Interviewer: A glutamate sits at the rim of a largely hydrophobic, helical patch on our target, a DUF3572 family protein from Rhodospirillales.

The target sequence is: MKQEQAETLALQALSFLVEDEDRLDRFLALSGLDQNDLRDRIADPAFLGGVLDHILGHEPDLLDFAAAADIDPTVVLRARATLPGVNPDW

The starting nanobody is: DVQLVESGGGLVQPGGSLRLSCAASGFLLILFTMGWFRQAPGKEREFIGAIYWYPGTTYYAISERGRFTISRDNSKNTLYLQMNSLRPEDTAVYYCAAASLYLKDLRPPESYKYWGQGTLVTVSS

Predicted complex (target, then binder):
Amino acid sequence: MKQEQAETLALQALSFLVEDEDRLDRFLALSGLDQNDLRDRIADPAFLGGVLDHILGHEPDLLDFAAAADIDPTVVLRARATLPGVNPDW
Amino acid sequence: DVQLVESGGGLVQPGGSLRLSCAASGFLLILFTMGWFRQAPGKEREFIGAIYWYPGTTYYAISERGRFTISRDNSKNTLYLQMNSLRPEDTAVYYCAAASLYLKDLRPPESYKYWGQGTLVTVSS
Repeated sequence: MKQEQAETLALQALSFLVEDEDRLDRFLALSGLDQNDLRDRIADPAFLGGVLDHILGHEPDLLDFAAAADIDPTVVLRARATLPGVNPDW
Repeated sequence: DVQLVESGGGLVQPGGSLRLSCAASGFLLILFTMGWFRQAPGKEREFIGAIYWYPGTTYYAISERGRFTISRDNSKNTLYLQMNSLRPEDTAVYYCAAASLYLKDLRPPESYKYWGQGTLVTVSS
């Protein structure tokens, strides 16, 4: 998977999160961000990797996103591996 | 929330050209696919084409075959529809619309969550 394809998938995941008030609020709270931070970071591949980490860490959101986007959920794992910021422990 | 306002409609002669504008405002427009539709009197809304705000890829209904061009100006948050070689059957109210970036099927109007109020284009002698 090319990085541009992974970035596009992450943007699609973010578009999914922002459409539901509860999903967006959970993402912002767990990320320590507000909505203005989204605008500043949306072009950063490491931030986009973080969006996929959030989705991957919450199975109901992962399955709902994959269904809405008509993709196999494993595609999200492959996209995450392509983007920087692969491990939250450092 | 996305707000869309079309402009640039009017009366034009057959064979003429017209450029429509769609002023967009809202939270993170990059997260949306923008579409153009039209609705002639007594007909359903007809898909013209769409543009992904990122990376800017365009997609057109096959019936338009290069007469219409969709473009955007990121600095003005404005979507354009350039219409050339206009015919009387192009007479309609033209709408811009926004759909979530993750949706694959962009042709049905039901895919679009936000709509402008429309701008009238009349092609007549």

How do they meet?

Designer: All structures and binding changes here are computed predictions, not measurements. Numbering runs sequentially along each chain, without an antibody scheme. The binder's CDR1 loop lays Leu28, Ile30 and Leu31 against the patch, while CDR3 hydrogen-bonds to that glutamate, target Glu19, through Ser100 and Tyr102. Each mutant alters the best binder so far, the incumbent, and is compared with it.

Interviewer: What does F27R+L31I+L101F do?

Designer: Predicted binding is greatly reduced, and no reliable complex emerges. Originally, Phe27 touches target Gln35, Leu101 meets Leu11 and Gln12, and Leu31 nestles among Leu11, Leu14, Ser15, Val18 and Ile42. Isoleucine branches nearer the backbone and may fit that hollow poorly, but the substitutions cannot be judged separately.

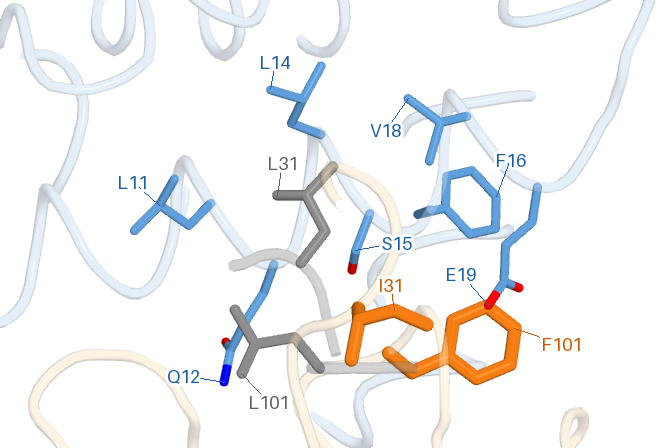
L101F and L31I are overlaid on the earlier pose near target Leu11, Gln12 and Val18, with old side chains gray, new ones orange and target residues blue. These views use one predicted model apiece and draw its polar contacts as dashes; only those that persist from model to model count as bonds in the text.

Interviewer: And F32Y+Y52V+P109A?

Designer: It ranks far better and becomes the incumbent. These positions, in CDR1, CDR2 and CDR3 respectively, make no lasting target contact before or after. Binder Ile30 gains target Leu11, and binder Tyr54 loses its hydrogen bond to Glu7. That hardly explains the gain; altered loop shape is one possibility.

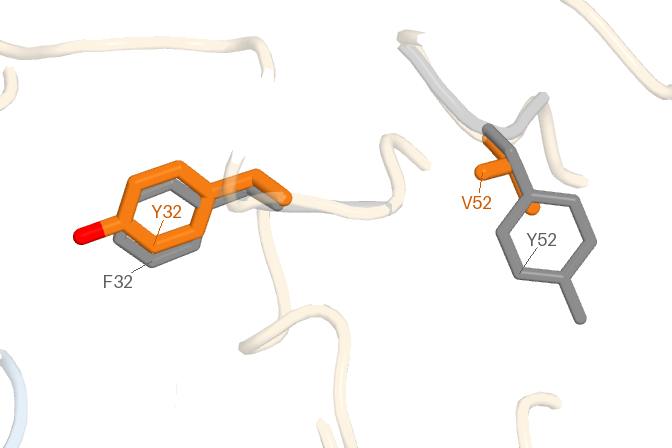
F32Y and Y52V are shown, with no target residue near enough to draw.

Interviewer: How about L28W+L31Q+K104Y?

Designer: It is predicted to bind much worse, with no dependable placement. Leu28 had rested against target Leu38 and Arg39, while CDR3's Lys104 only grazed the area around Asp70. Tryptophan may be too bulky, and glutamine would put a polar amide in Leu31's greasy hollow.

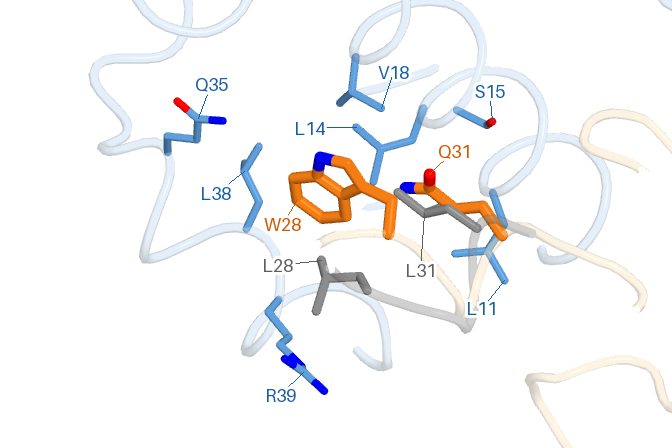
L31Q and L28W appear with target Leu14, Val18, Leu38 and Arg39.

Interviewer: What happens with F27R+L31Y+Y54S?

Designer: Predicted binding is far weaker, and the docking is uncertain. The incumbent's Phe27 only brushes target Val18, while Tyr54, in CDR2, leans on Leu11. Serine offers less packing surface, and tyrosine may overfill Leu31's space.

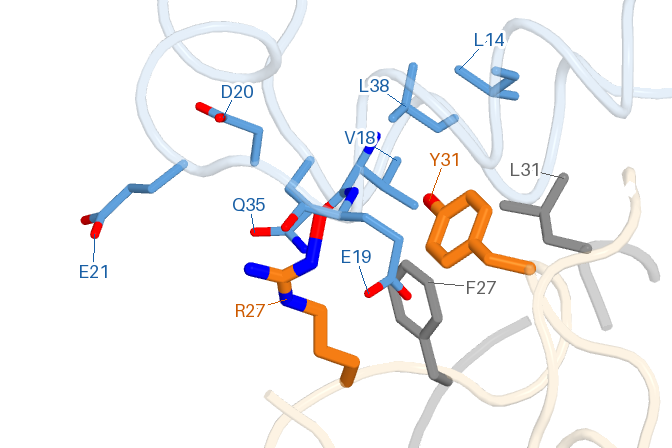
L31Y and F27R appear with target Leu14, Val18 and Gln35.

Interviewer: And I30V+Y32F+S100G?

Designer: It ranks worse. The shorter Val30 keeps target Ile42 but loses Leu11, and Gly100 gives up serine's hydrogen bond to Glu19. Phe32 gains packing against target Val18 and Glu19, and new hydrogen bonds form elsewhere, apparently without compensating.

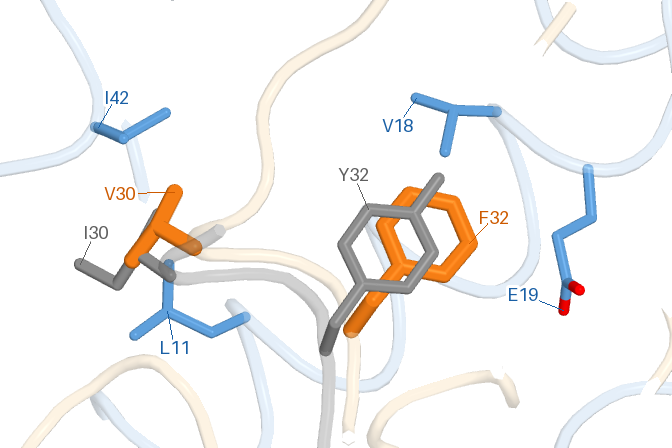
I30V and Y32F appear with target Leu11, Val18, Glu19 and Ile42.

Interviewer: What about Y54H+Y102H?

Designer: The pair is predicted to be very harmful. Tyr102 lies across target Gln12, Ser15, Phe16, Glu19 and Ala68. The smaller histidine reaches Phe65 but loses the packing and hydrogen bonds at Ser15 and Glu19. Binder position 54 also lets go of Leu11, so either substitution could contribute.

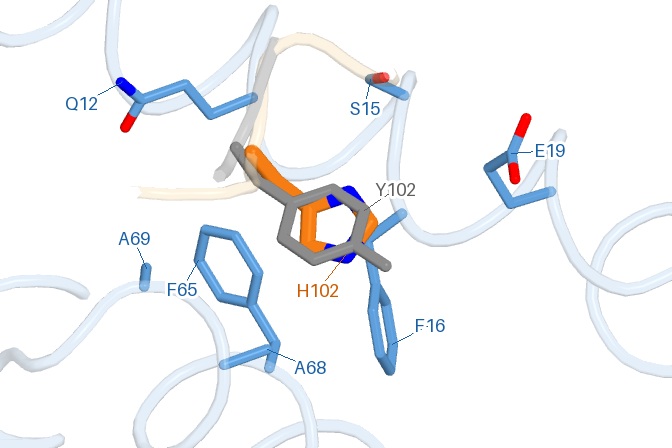
Y102H appears with target Gln12, Phe16, Phe65 and Ala68.

Interviewer: How does L31W+Y102L fare?

Designer: It ranks far worse, with no trustworthy arrangement to inspect. Tryptophan plausibly crowds the hollow beside target Leu14, while leucine cannot reproduce Tyr102's flat ring against Phe16.

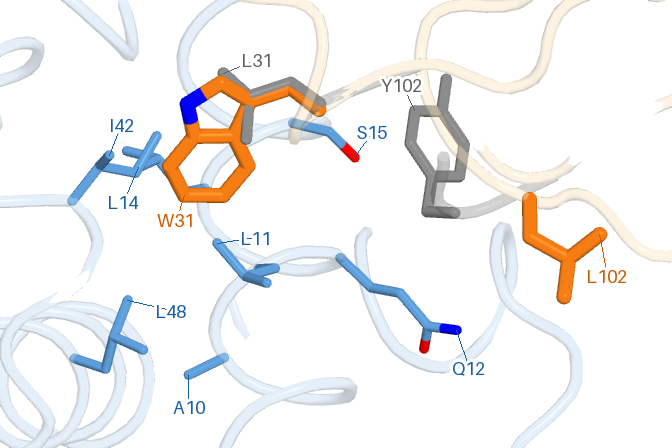
L31W and Y102L are overlaid on the earlier pose, with target Leu11, Leu14 and Ile42.

Interviewer: And L28I+L31Y?

Designer: Predicted binding is sharply reduced, and the new contacts are unresolved. Both leucines had packed into the target, Leu28 by Leu38 and Leu31 by Leu14. Their replacements remain largely hydrophobic, suggesting that shape matters too.

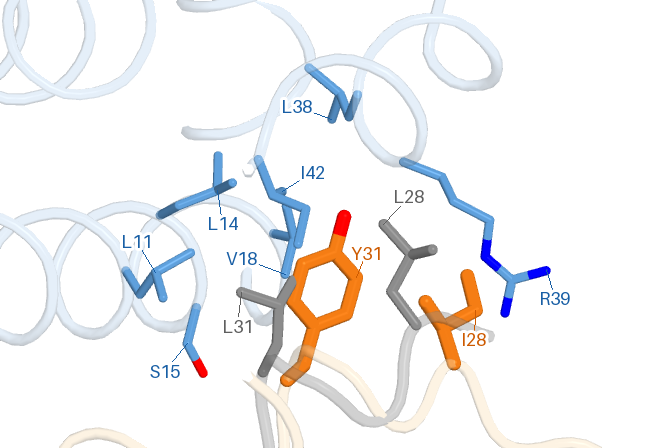
L31Y and L28I appear with target Leu14, Leu38, Arg39 and Ile42.

Interviewer: What does L31G+L101T do?

Designer: It is predicted to bind far worse and finds no convincing position. Glycine would leave Leu31's hollow empty, and threonine offers target Leu11 and Gln12 less nonpolar surface than Leu101 does.

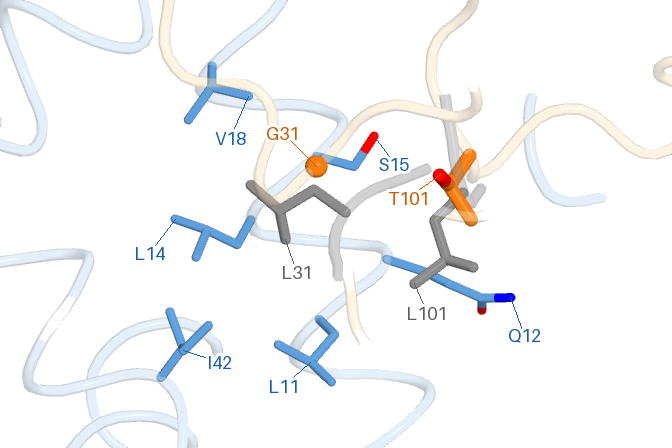
L31G and L101T appear with target Leu11, Gln12 and Val18.

Interviewer: How about L28E+S100V+Y102T?

Designer: Predicted binding is much weaker, without a settled complex. The mutant puts a charge where Leu28 met target Leu38, removes the Ser100 hydroxyl beside Glu19, and drops Tyr102's ring. Any attraction to target Arg39 seems insufficient to offset that.

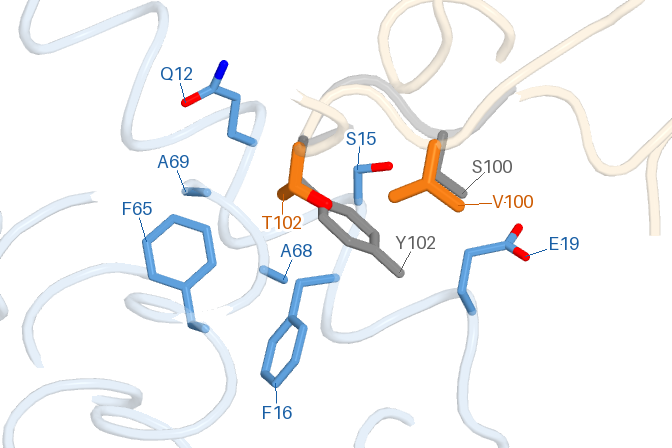
Y102T and S100V appear with target Ser15, Phe16 and Glu19.

Interviewer: And F27L+Y102N?

Designer: This ranks far worse. Asn102 hydrogen-bonds to the backbone of target Gln12 and touches Ala68, but the ring's broad coverage is gone. Leu27 makes no steady contact, and since Phe27 made little, position 102 is the likelier cause.

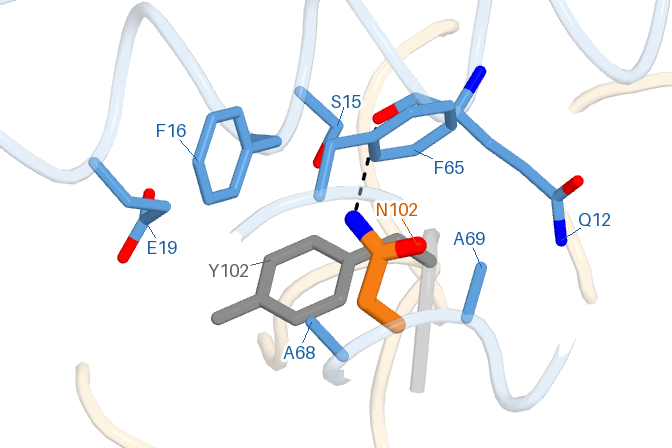
Y102N appears with target Gln12, Phe16 and Ala68.

Interviewer: What happens with S100P+Y102R+K113Y?

Designer: Predicted binding is greatly reduced, leaving the geometry unclear. Proline may distort CDR3 where Ser100 bonded to target Glu19, and flexible arginine seems a poor replacement for Tyr102's ring. Binder Lys113 had only skimmed Glu19.

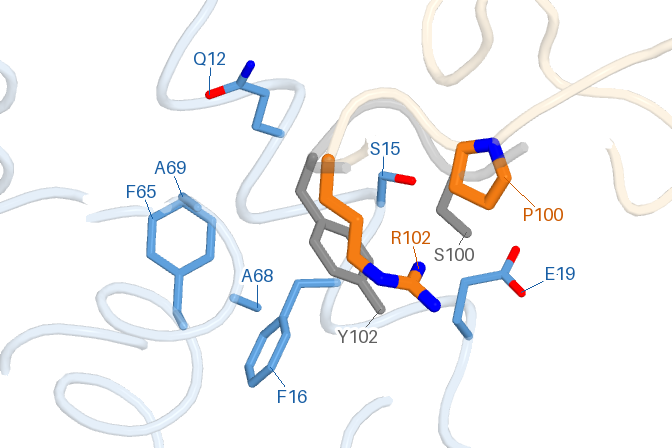
Y102R and S100P appear with target Phe16, Glu19 and Ala68.

Interviewer: And F27M+Y54F+L101I?

Designer: It is predicted to bind worse. Met27 stays peripheral, Phe54 loses target Leu11, and Ile101 keeps leucine's partners. Binder Tyr102 loses its backbone bond to Ser15 and its hold on Glu19, which engages binder Tyr32 and Lys113 instead. No single cause stands out.

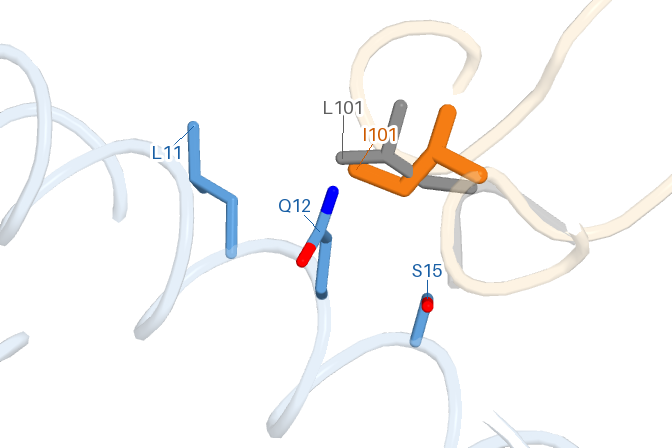
L101I appears with target Leu11, Gln12 and Ser15.

Interviewer: What about Y54H+S100A?

Designer: Predicted binding is improved, making this the incumbent. Ala100 packs against target Glu19 instead of hydrogen-bonding, and Tyr32 replaces Tyr102 as that glutamate's partner. Leu101's backbone gains a bond to target Ser15, while His54 loses Leu11. Neither substitution earns sole credit, but tolerating His54 suggests that Y102H drove the earlier pair's loss.

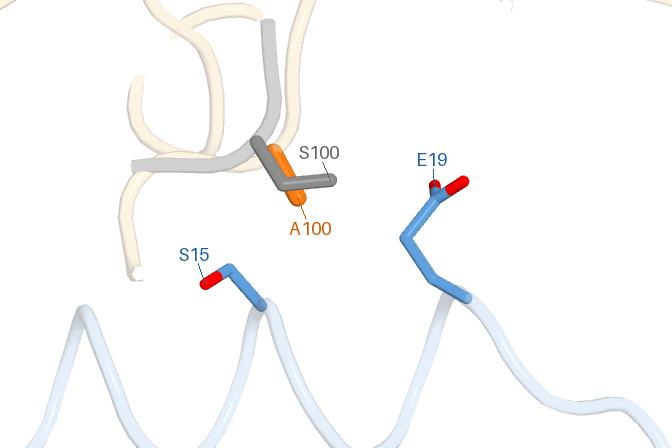
S100A appears with target Ser15 and Glu19.

Interviewer: How does L101N+Y102F fare?

Designer: It ranks worse. Polar Asn101 holds target Gln12 but loses Leu11 and the backbone bond to Ser15. Phe102 retains most of tyrosine's contacts, except target Phe65. Lost hydrophobic packing at 101 is a plausible explanation, though not an isolated one.

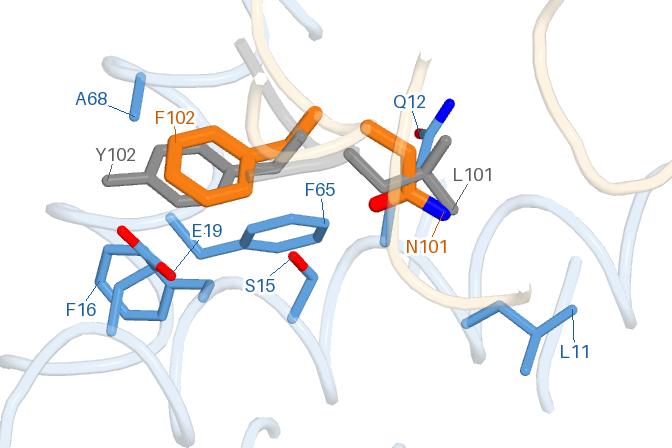
Y102F and L101N appear with target Leu11, Gln12 and Phe65.

Interviewer: And K104N+Y114K?

Designer: Predicted binding is weaker. In this incumbent's CDR3, Lys104 forms a salt bridge with target Asp70, and Tyr114 packs against and hydrogen-bonds to Glu19. Asn104 merely grazes the target, Lys114 has no stable partner, and binder Lys113 loses its salt bridge to Glu19.

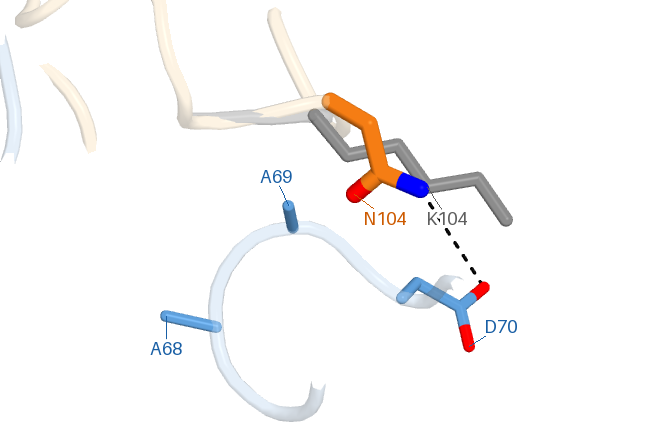
K104N appears with target Ala68, Ala69 and Asp70.

Interviewer: What does P55N+K104P+Y114H do?

Designer: It is predicted to bind better and is carried forward. Pro104 trades the salt bridge for packing against target Ala69 and Asp70, His114 keeps a hydrogen bond to Glu19, and position 55 in CDR2 stays off the interface. Binder His54 gains Thr8, and Tyr102 gains Ala69. Both salt bridges vanish here too, so they appear dispensable.

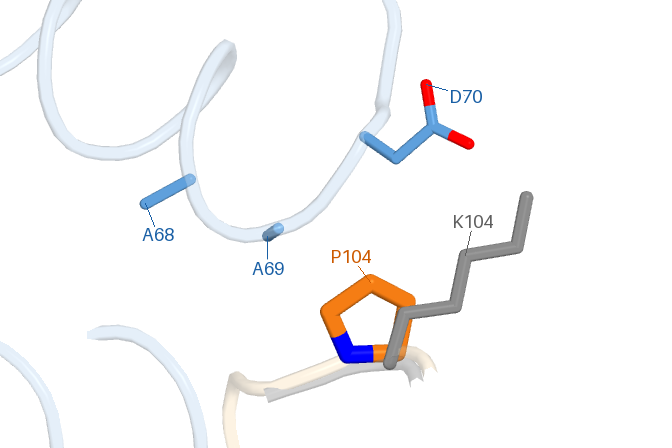
K104P appears with target Ala68, Ala69 and Asp70.

Interviewer: Which design is best overall?

Designer: That one, carrying F32Y+Y52V+Y54H+P55N+S100A+K104P+P109A+Y114H. It ranks far better than the start, with a confidently modelled interface.

Its sequence is: DVQLVESGGGLVQPGGSLRLSCAASGFLLILYTMGWFRQAPGKEREFIGAIVWHNGTTYYAISERGRFTISRDNSKNTLYLQMNSLRPEDTAVYYCAAAALYLPDLRPAESYKHWGQGTLVTVSS

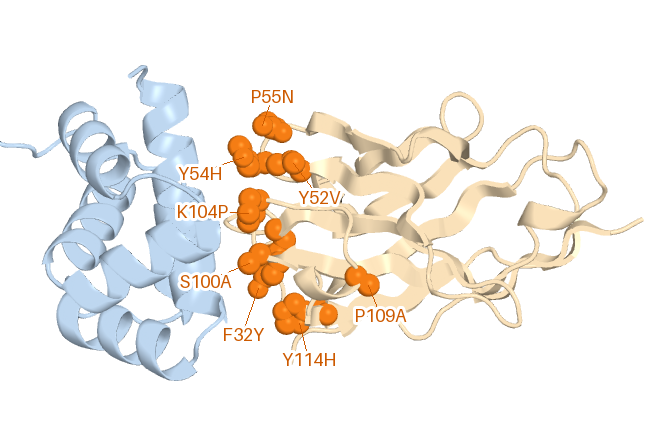
The whole final complex shows the target in pale blue, the binder in pale orange and side chains differing from the start as orange spheres.

Interviewer: So what does this target want from a binder?

Designer: The predictions favor aliphatic side chains at binder positions 28, 30, 31 and 101, covering the patch around target Leu11, Val18, Leu38 and Ile42, with leucine at 31. They favor tyrosine at 102, spanning target Gln12, Phe16, Phe65 and Ala68, and backbone hydrogen bonds from 101 and 102 to Ser15. At the rim, the preferred binder meets Glu19 with hydrogen-bond donors at 32 and 114 and alanine at 100, and sets proline at 104 against Ala69 and Asp70.

Because the substitutions come in groups, individual preferences remain inferences. Still, the predictions argue against making 101 polar, and every mutant that replaces Leu31 or removes the six-membered ring at 102 ranks far worse.